Biochemist: The target is a PqqD family protein from Ignavibacteriota: MSTFFIPENLAVSDSGFLFLPNTGETFSLNEMGRVIFRMLQQKRSEEEIIAEICSEYQVDRSIVSRDVDDFVSQLKNYSLIKVA

The starting binder is a nanobody, numbered sequentially along its chain: EVQLVESGGGLVQPGGSLRLSCAASGSTASFYAMAWYRQAPGKGRELVAGINIRGETVYADSVKGRFTISRDNAKNTLYLQMNSLRPEDTAVYYCAFFVMTNRFMAPPRYWGQGTLVTVSS

Here is the predicted structure of the unmutated complex.
Amino acid sequence: MSTFFIPENLAVSDSGFLFLPNTGETFSLNEMGRVIFRMLQQKRSEEEIIAEICSEYQVDRSIVSRDVDDFVSQLKNYSLIKVA
Amino acid sequence: EVQLVESGGGLVQPGGSLRLSCAASGSTASFYAMAWYRQAPGKGRELVAGINIRGETVYADSVKGRFTISRDNAKNTLYLQMNSLRPEDTAVYYCAFFVMTNRFMAPPRYWGQGTLVTVSS
Repeated sequence: MSTFFIPENLAVSDSGFLFLPNTGETFSLNEMGRVIFRMLQQKRSEEEIIAEICSEYQVDRSIVSRDVDDFVSQLKNYSLIKVA
Repeated sequence: EVQLVESGGGLVQPGGSLRLSCAASGSTASFYAMAWYRQAPGKGRELVAGINIRGETVYADSVKGRFTISRDNAKNTLYLQMNSLRPEDTAVYYCAFFVMTNRFMAPPRYWGQGTLVTVSS
């Protein structure tokens, strides 16, 4: 399974606004999006992210795995993520 | 269809104040986040301030302490109070509203047409 990460130079505010200095594009992240995004910036693996969310929110692992996969796909569609 | 209309721009002297408004028409839906951008002639558009549905904010460093963003969710209206204005604040100001449907992240969905702010003696 490929390891993905978000470049450290992307600015994300505590309020969930992401700004891309190269293009001037901005995005808003909801609360779960902010949590996952920060773990990706910390270079946490998908497995670590899924485990942390399952522990914190008492949600079935298959649901969390699907949601994390969907978010990574969204980040790829916006070219916000790199393969390590 | 949602349309955003900015108002409150104009000519003001340095040190002065303006209050911008941005109202959404054609929808009663709550928007997850709202933001103000500005674009000076010959420059790229930059984020000035943003506010999410929880009321949490972000400000560009150049406006911190001088500008205040706020929203009225019942009216789907966004405000920007601009104090201690400087000539470098001269720009066309745009509002943008964010819709967060089935995704964790979204770009702005709707944009206003812009309102000009000129800060000059």

Where does it sit?

Structural biologist: It covers target strands carrying F17 and T26 to L29, and adjacent helices carrying E31 to I36 and D67 to Y78. Every structure and binding outcome here is computed rather than measured.

Biochemist: Binder R103, in CDR3, only grazes target N30. What does R103M do?

Structural biologist: It is predicted to impair binding. Methionine contacts target Q74 and makes a backbone hydrogen bond to N30, which doesn't explain the decline.

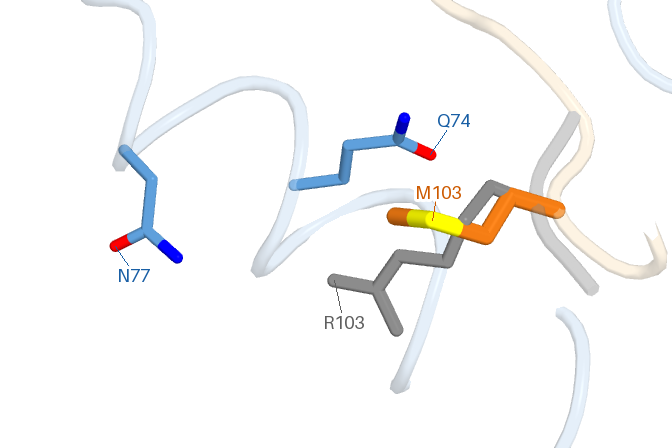
R103M near target Q74 and N77, with the old side chain gray, the new orange and target residues blue. Throughout, dashed lines are the polar contacts of just the one model drawn; some don't hold up in repeat predictions, and the text doesn't count them.

Biochemist: Binder F104 nestles against target M32, G33, I36, D67 and F71, and shares a backbone hydrogen bond with N30. What about F104R?

Structural biologist: Predicted affinity decreases. Arginine forms a salt bridge with target D67 but loses I36. This largely nonpolar pocket probably suits a ring better than a charge.

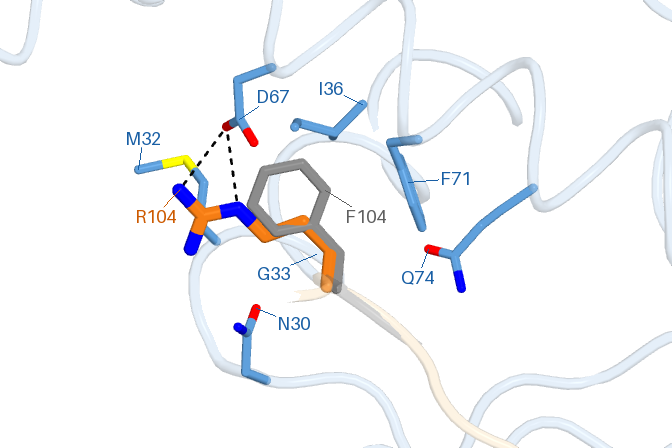
F104R among target M32, I36, D67 and F71.

Biochemist: And A35V+N52S+T57F+F104W? Outside that pocket, binder A35 brushes target F17, while N52 and T57 in CDR2 hydrogen-bond to target S15.

Structural biologist: This variant is expected to be a much weaker binder. It has no reliable placement, so neither the contacts nor the responsible substitution can be identified.

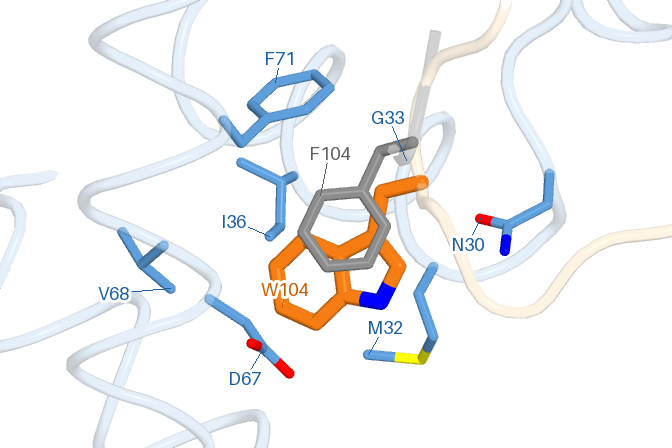
F104W among target M32, I36, V68 and F71.

Biochemist: What of Y32F+R54S+F98L+F104L? Binder Y32 touches target N30, binder R54 pairs with target E31, and binder F98 lies on target F17, F27 and S28.

Structural biologist: Predicted affinity falls sharply, and the docking is uncertain. Removing rings from both the strand face and the pocket may cost too much packing.

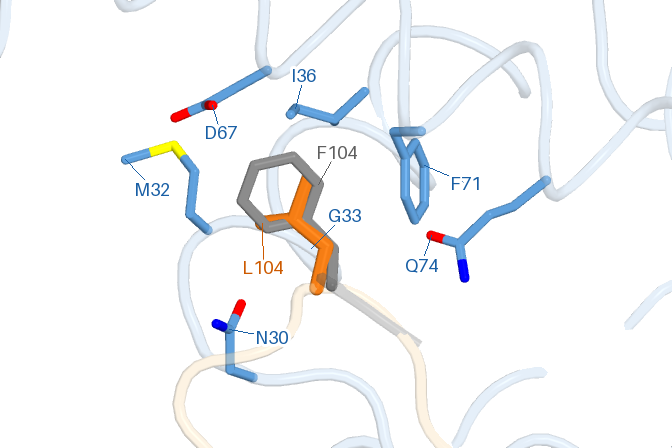
F104L beside target M32, I36 and F71.

Biochemist: How does Y32N fare, changing only that CDR1 contact with target N30?

Structural biologist: Predicted binding is about the same, so the parent stays. Asparagine hydrogen-bonds to target S28, perhaps offsetting lost CDR3 contacts with target Y78 and L80.

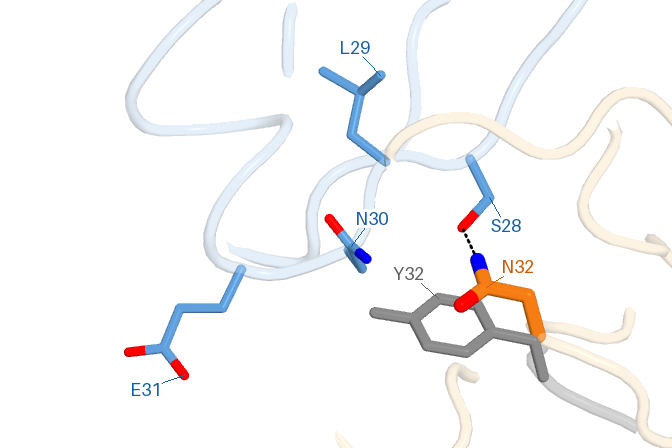
Y32N near target S28 and N30.

Biochemist: Back in the pocket around target I36 and F71, what does F104I do?

Structural biologist: It is expected to reduce affinity greatly, leaving no dependable structure. Isoleucine branches close to the backbone and may fit poorly where a flat ring sits.

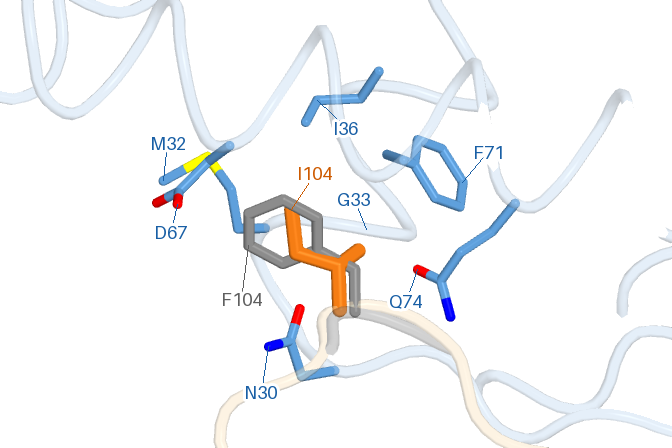
F104I among target G33, I36 and F71.

Biochemist: And F104L alone, in the same pocket?

Structural biologist: It is predicted to bind worse, though less drastically. Leucine retains target N30, M32, G33 and F71 but loses I36 and D67, suggesting that it underfills the space.

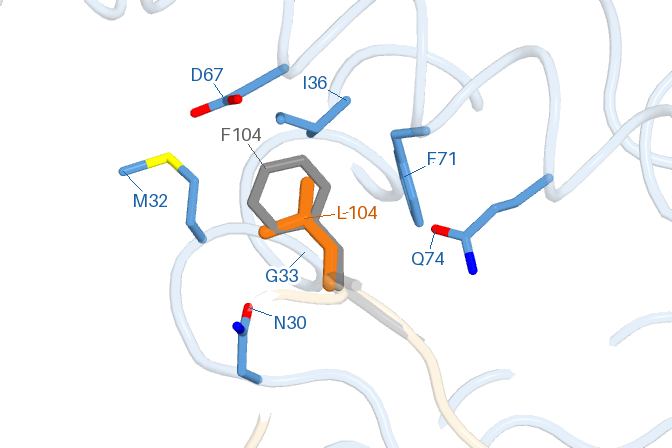
F104L among target M32, I36, D67 and F71.

Biochemist: Consider G50K+R54L+F104Y+A106N. Besides the charge pair and pocket, this involves binder G50, just touching target F17, and binder A106, whose backbone bonds to target S28.

Structural biologist: It is predicted to impair binding severely. No trustworthy arrangement emerges. Lysine may lack room in glycine's place, but the substitutions can't be separated.

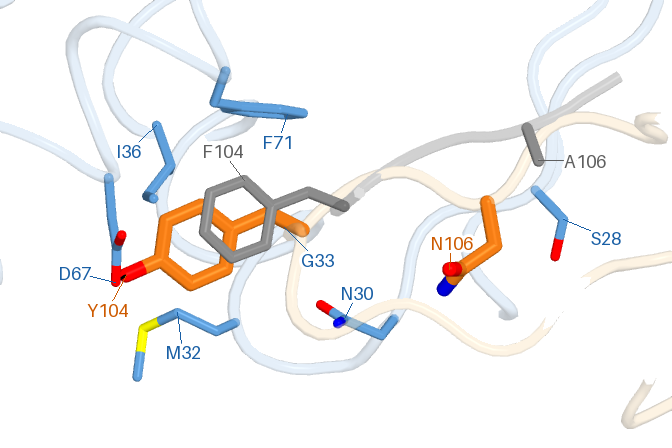
F104Y and A106N near target S28, N30 and F71.

Biochemist: In CDR2, R54 forms its salt bridge with target E31 but also lies near target R34. What happens with R54D?

Structural biologist: Predicted affinity increases greatly, and this variant becomes the parent. Aspartate pairs with target R34, plausibly turning repulsion into attraction. Binder P108 and W111 also gain contact with target T26.

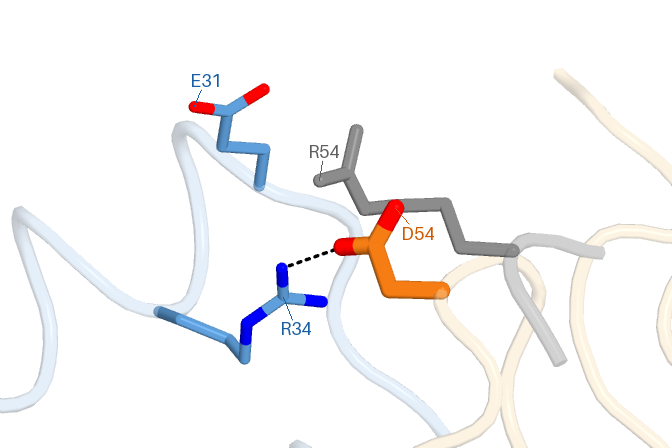
R54D beside target E31 and R34.

Biochemist: On that parent, what about G50Y+I51L+T57M+P108K? Binder G50 and I51 skim target F17, binder T57 skims target S15, and binder P108 rests on target T26.

Structural biologist: It is predicted to bind far worse, with no settled position on the target. Crowding at binder position 50 is again possible, though unproven.

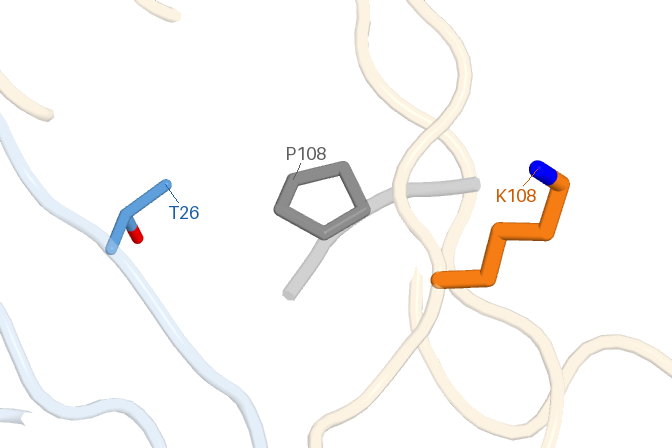
P108K near target T26, with the variant laid onto the parent's pose.

Biochemist: And V58H+F104Y+M105I+P107R? Binder V58 touches target S13 and F17. Beside the pocket residue, binder M105 spreads across target F27, L29, F71, Q74, L75, Y78 and L80, and binder P107 meets target F27.

Structural biologist: Together they are expected to enhance affinity, and all carry forward. On the target, histidine keeps S13, tyrosine fills the pocket, isoleucine retains F27, L29, F71 and Y78, and arginine lies against F27 and Y78. The nonpolar surface seems adequately covered, but no single substitution can take credit. Binder D54 loses its salt bridge, hinting that removing the repulsion may matter more than that pairing.

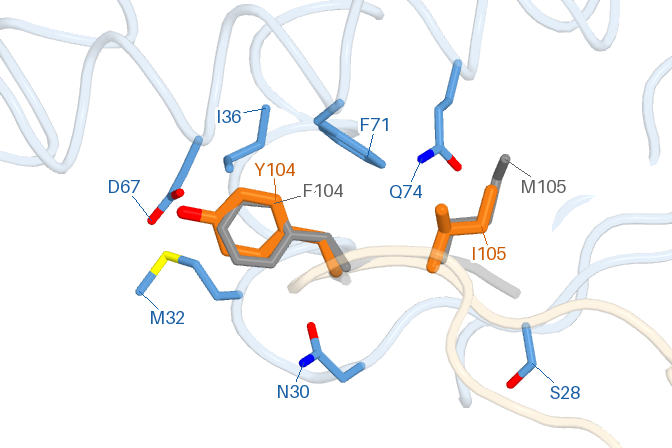
F104Y and M105I near target M32, I36, F71 and Q74.

Biochemist: What about Y32R+G50D+N102Q+R107I? Binder Y32 now lies along target S28 to N30, and binder N102 hydrogen-bonds to target D70 and touches Q74. The glycine still grazes target F17, and the arginine covers F27 and Y78.

Structural biologist: Expected affinity drops steeply, and the complex is too uncertain to read. Every variant replacing binder G50 so far fares badly, suggesting tight space, though other substitutions always accompany it.

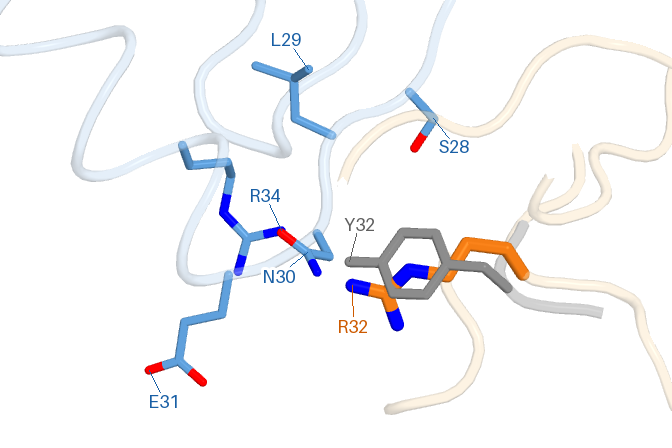
Y32R near target S28, N30, E31 and R34.

Biochemist: Binder R103 now forms a salt bridge with target D67, close to target R66. What does R103Y do?

Structural biologist: Predicted affinity is essentially unchanged, and the parent stays. Tyrosine keeps the backbone bond to target N30 and contact with D67. Losing attraction and repulsion together may cancel out.

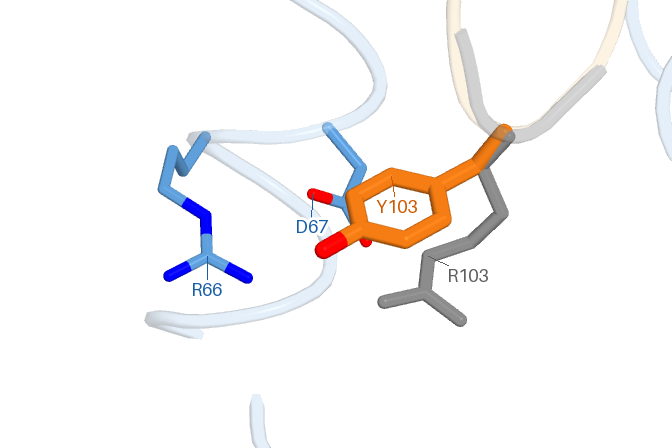
R103Y beside target R66 and D67.

Biochemist: And T101L? That CDR3 threonine hydrogen-bonds to target Q74 through both backbone and side chain.

Structural biologist: It is predicted to improve binding, giving a new parent. Leucine trades those bonds for packing against target Y78, whose ring probably suits a nonpolar neighbour. Binder L47, H58 and N102 also gain contacts with target T26, F17 and F71, respectively.

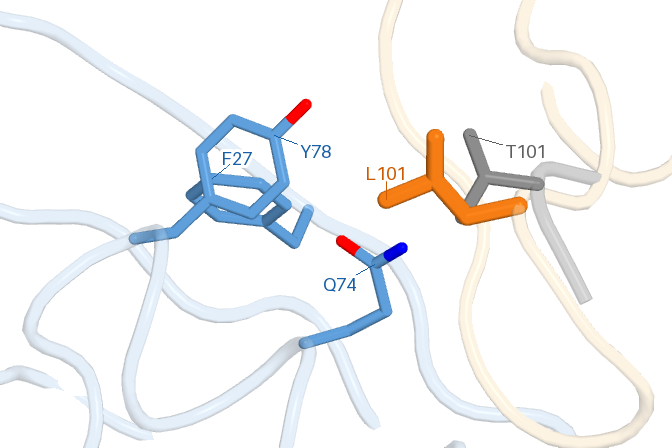
T101L near target F27, Q74 and Y78.

Biochemist: How about Y32N+H58Y+N102S+R103P? On the target, the tyrosine covers S28 to N30, the histidine touches S13, F17 and F19, the asparagine bonds to D70, and the arginine pairs with D67.

Structural biologist: This variant is expected to be a weaker binder. Binder N32 scarcely reaches the target, binder Y58 misses target F19, and both the D70 hydrogen bond and D67 salt bridge to the target disappear. Any of these losses could contribute.

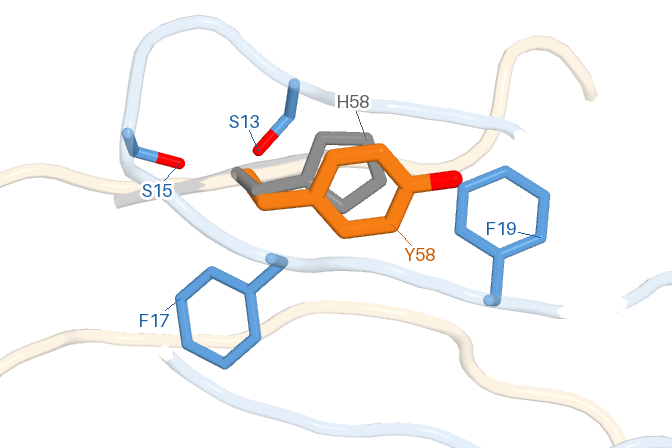
H58Y beside target S13, F17 and F19.

Biochemist: What of E56W+L101Y+Y104D+I105A? Binder E56 pairs with target R34, while the CDR3 residues cover target Y78, the pocket, and the patch formed by F27, L29 and F71.

Structural biologist: Predicted binding is far worse, with no credible docking. Aspartate in the pocket and a small alanine beside it probably strip away nonpolar packing, and tryptophan cannot keep the salt bridge.

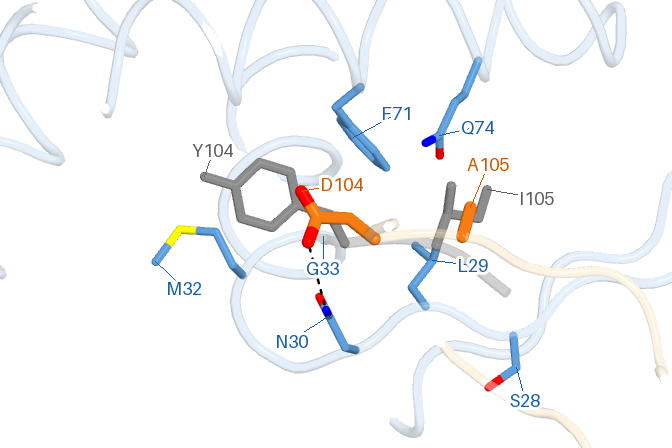
Y104D and I105A near target L29, M32 and F71.

Biochemist: And M100S+L101V+R103P+Y104F? Binder M100 brushes target N30, and the others engage target Y78, D67 and the pocket, which now includes V68.

Structural biologist: These are expected to reduce affinity greatly. Serine makes no stable contact, valine keeps target Y78, proline loses the salt bridge, and phenylalanine misses target V68. Binder D54 also sits near the like-charged target E31. Small losses may accumulate, but they don't clearly explain so large a drop.

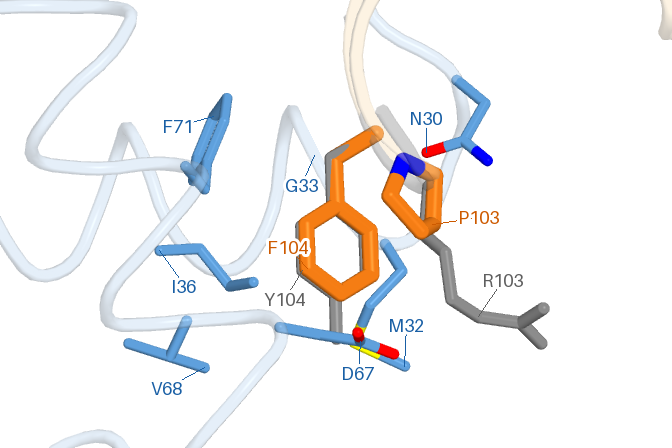
Y104F and R103P near target N30, D67, V68 and F71.

Biochemist: What about Y32L+H58W+R103K+Y104Q? Those positions meet target S28 to N30, the F17 strand, D67 and the pocket, respectively.

Structural biologist: Predicted affinity decreases. Tryptophan adds target S15 and lysine preserves the salt bridge, but leucine has no lasting contact, and glutamine loses target I36, D67 and V68. An underfilled pocket is a likely contributor.

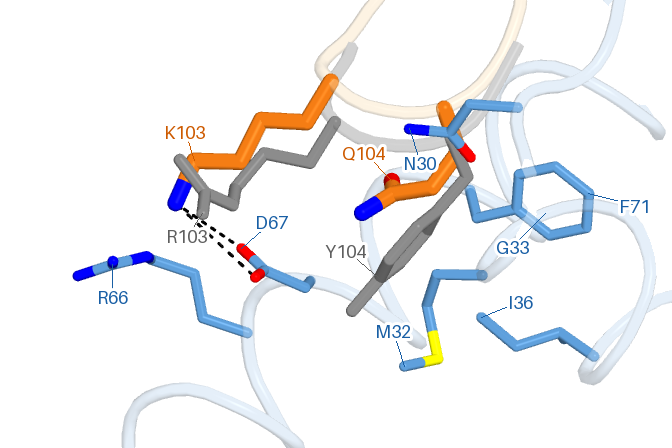
Y104Q and R103K near target I36, R66, D67 and F71.

Biochemist: And R103Q alone, replacing the arginine paired with target D67?

Structural biologist: It is predicted to bind about equally well, so the parent stays. Glutamine keeps the backbone bond to target N30 and still touches D67, suggesting that the salt bridge is dispensable.

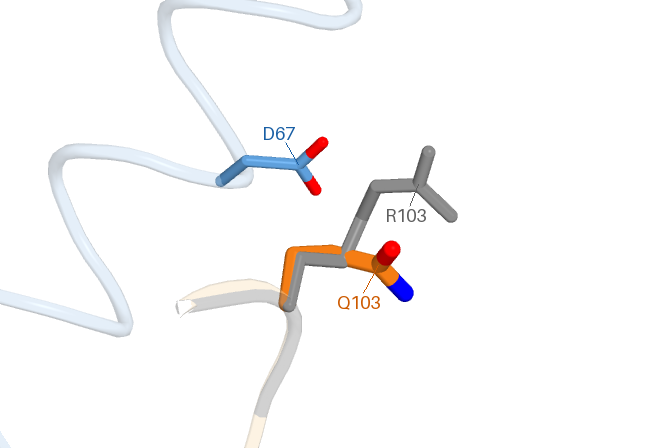
R103Q beside target D67.

Biochemist: Which design comes out best overall?

Structural biologist: The one carrying R54D+V58H+T101L+F104Y+M105I+P107R, which has a confidently modelled interface and is predicted to bind far better than the start: EVQLVESGGGLVQPGGSLRLSCAASGSTASFYAMAWYRQAPGKGRELVAGINIDGETHYADSVKGRFTISRDNAKNTLYLQMNSLRPEDTAVYYCAFFVMLNRYIARPRYWGQGTLVTVSS

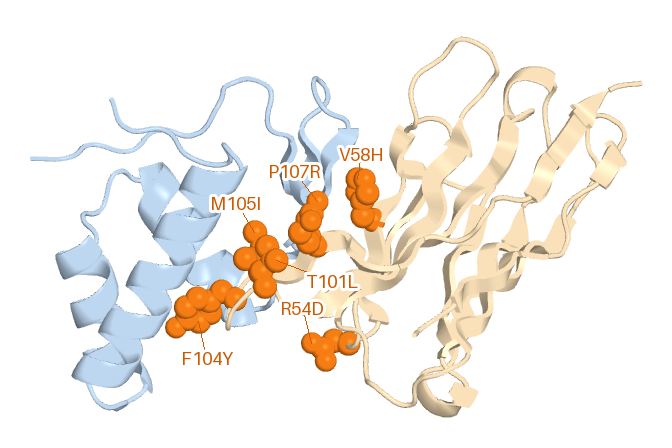
The final complex, with the target pale blue, the binder pale orange and side chains that differ from the start as orange spheres.

Biochemist: So what does this target want from a binder?

Structural biologist: The predictions favor phenylalanine or tyrosine at binder position 104, filling the pocket between target M32, I36 and F71, with CDR3 backbone bonds to target S28 and N30. They favor nonpolar side chains nearby: leucine at 101 against target Y78, and isoleucine or methionine at 105 over target F27 and L29. Binder F98 and H58 cover the strands in the best design, though their separate contributions are unknown. Near target R34, the preference is for an acidic CDR2, with D54 alongside E56.

Binder position 103 is more permissive, accepting arginine, tyrosine or glutamine, although methionine is disfavored in the starting design. The predictions argue against arginine at 54 and against charged or aliphatic residues at 104. More tentatively, since the evidence comes only from combined substitutions, they also discourage proline at 103 and replacing the binder's G50.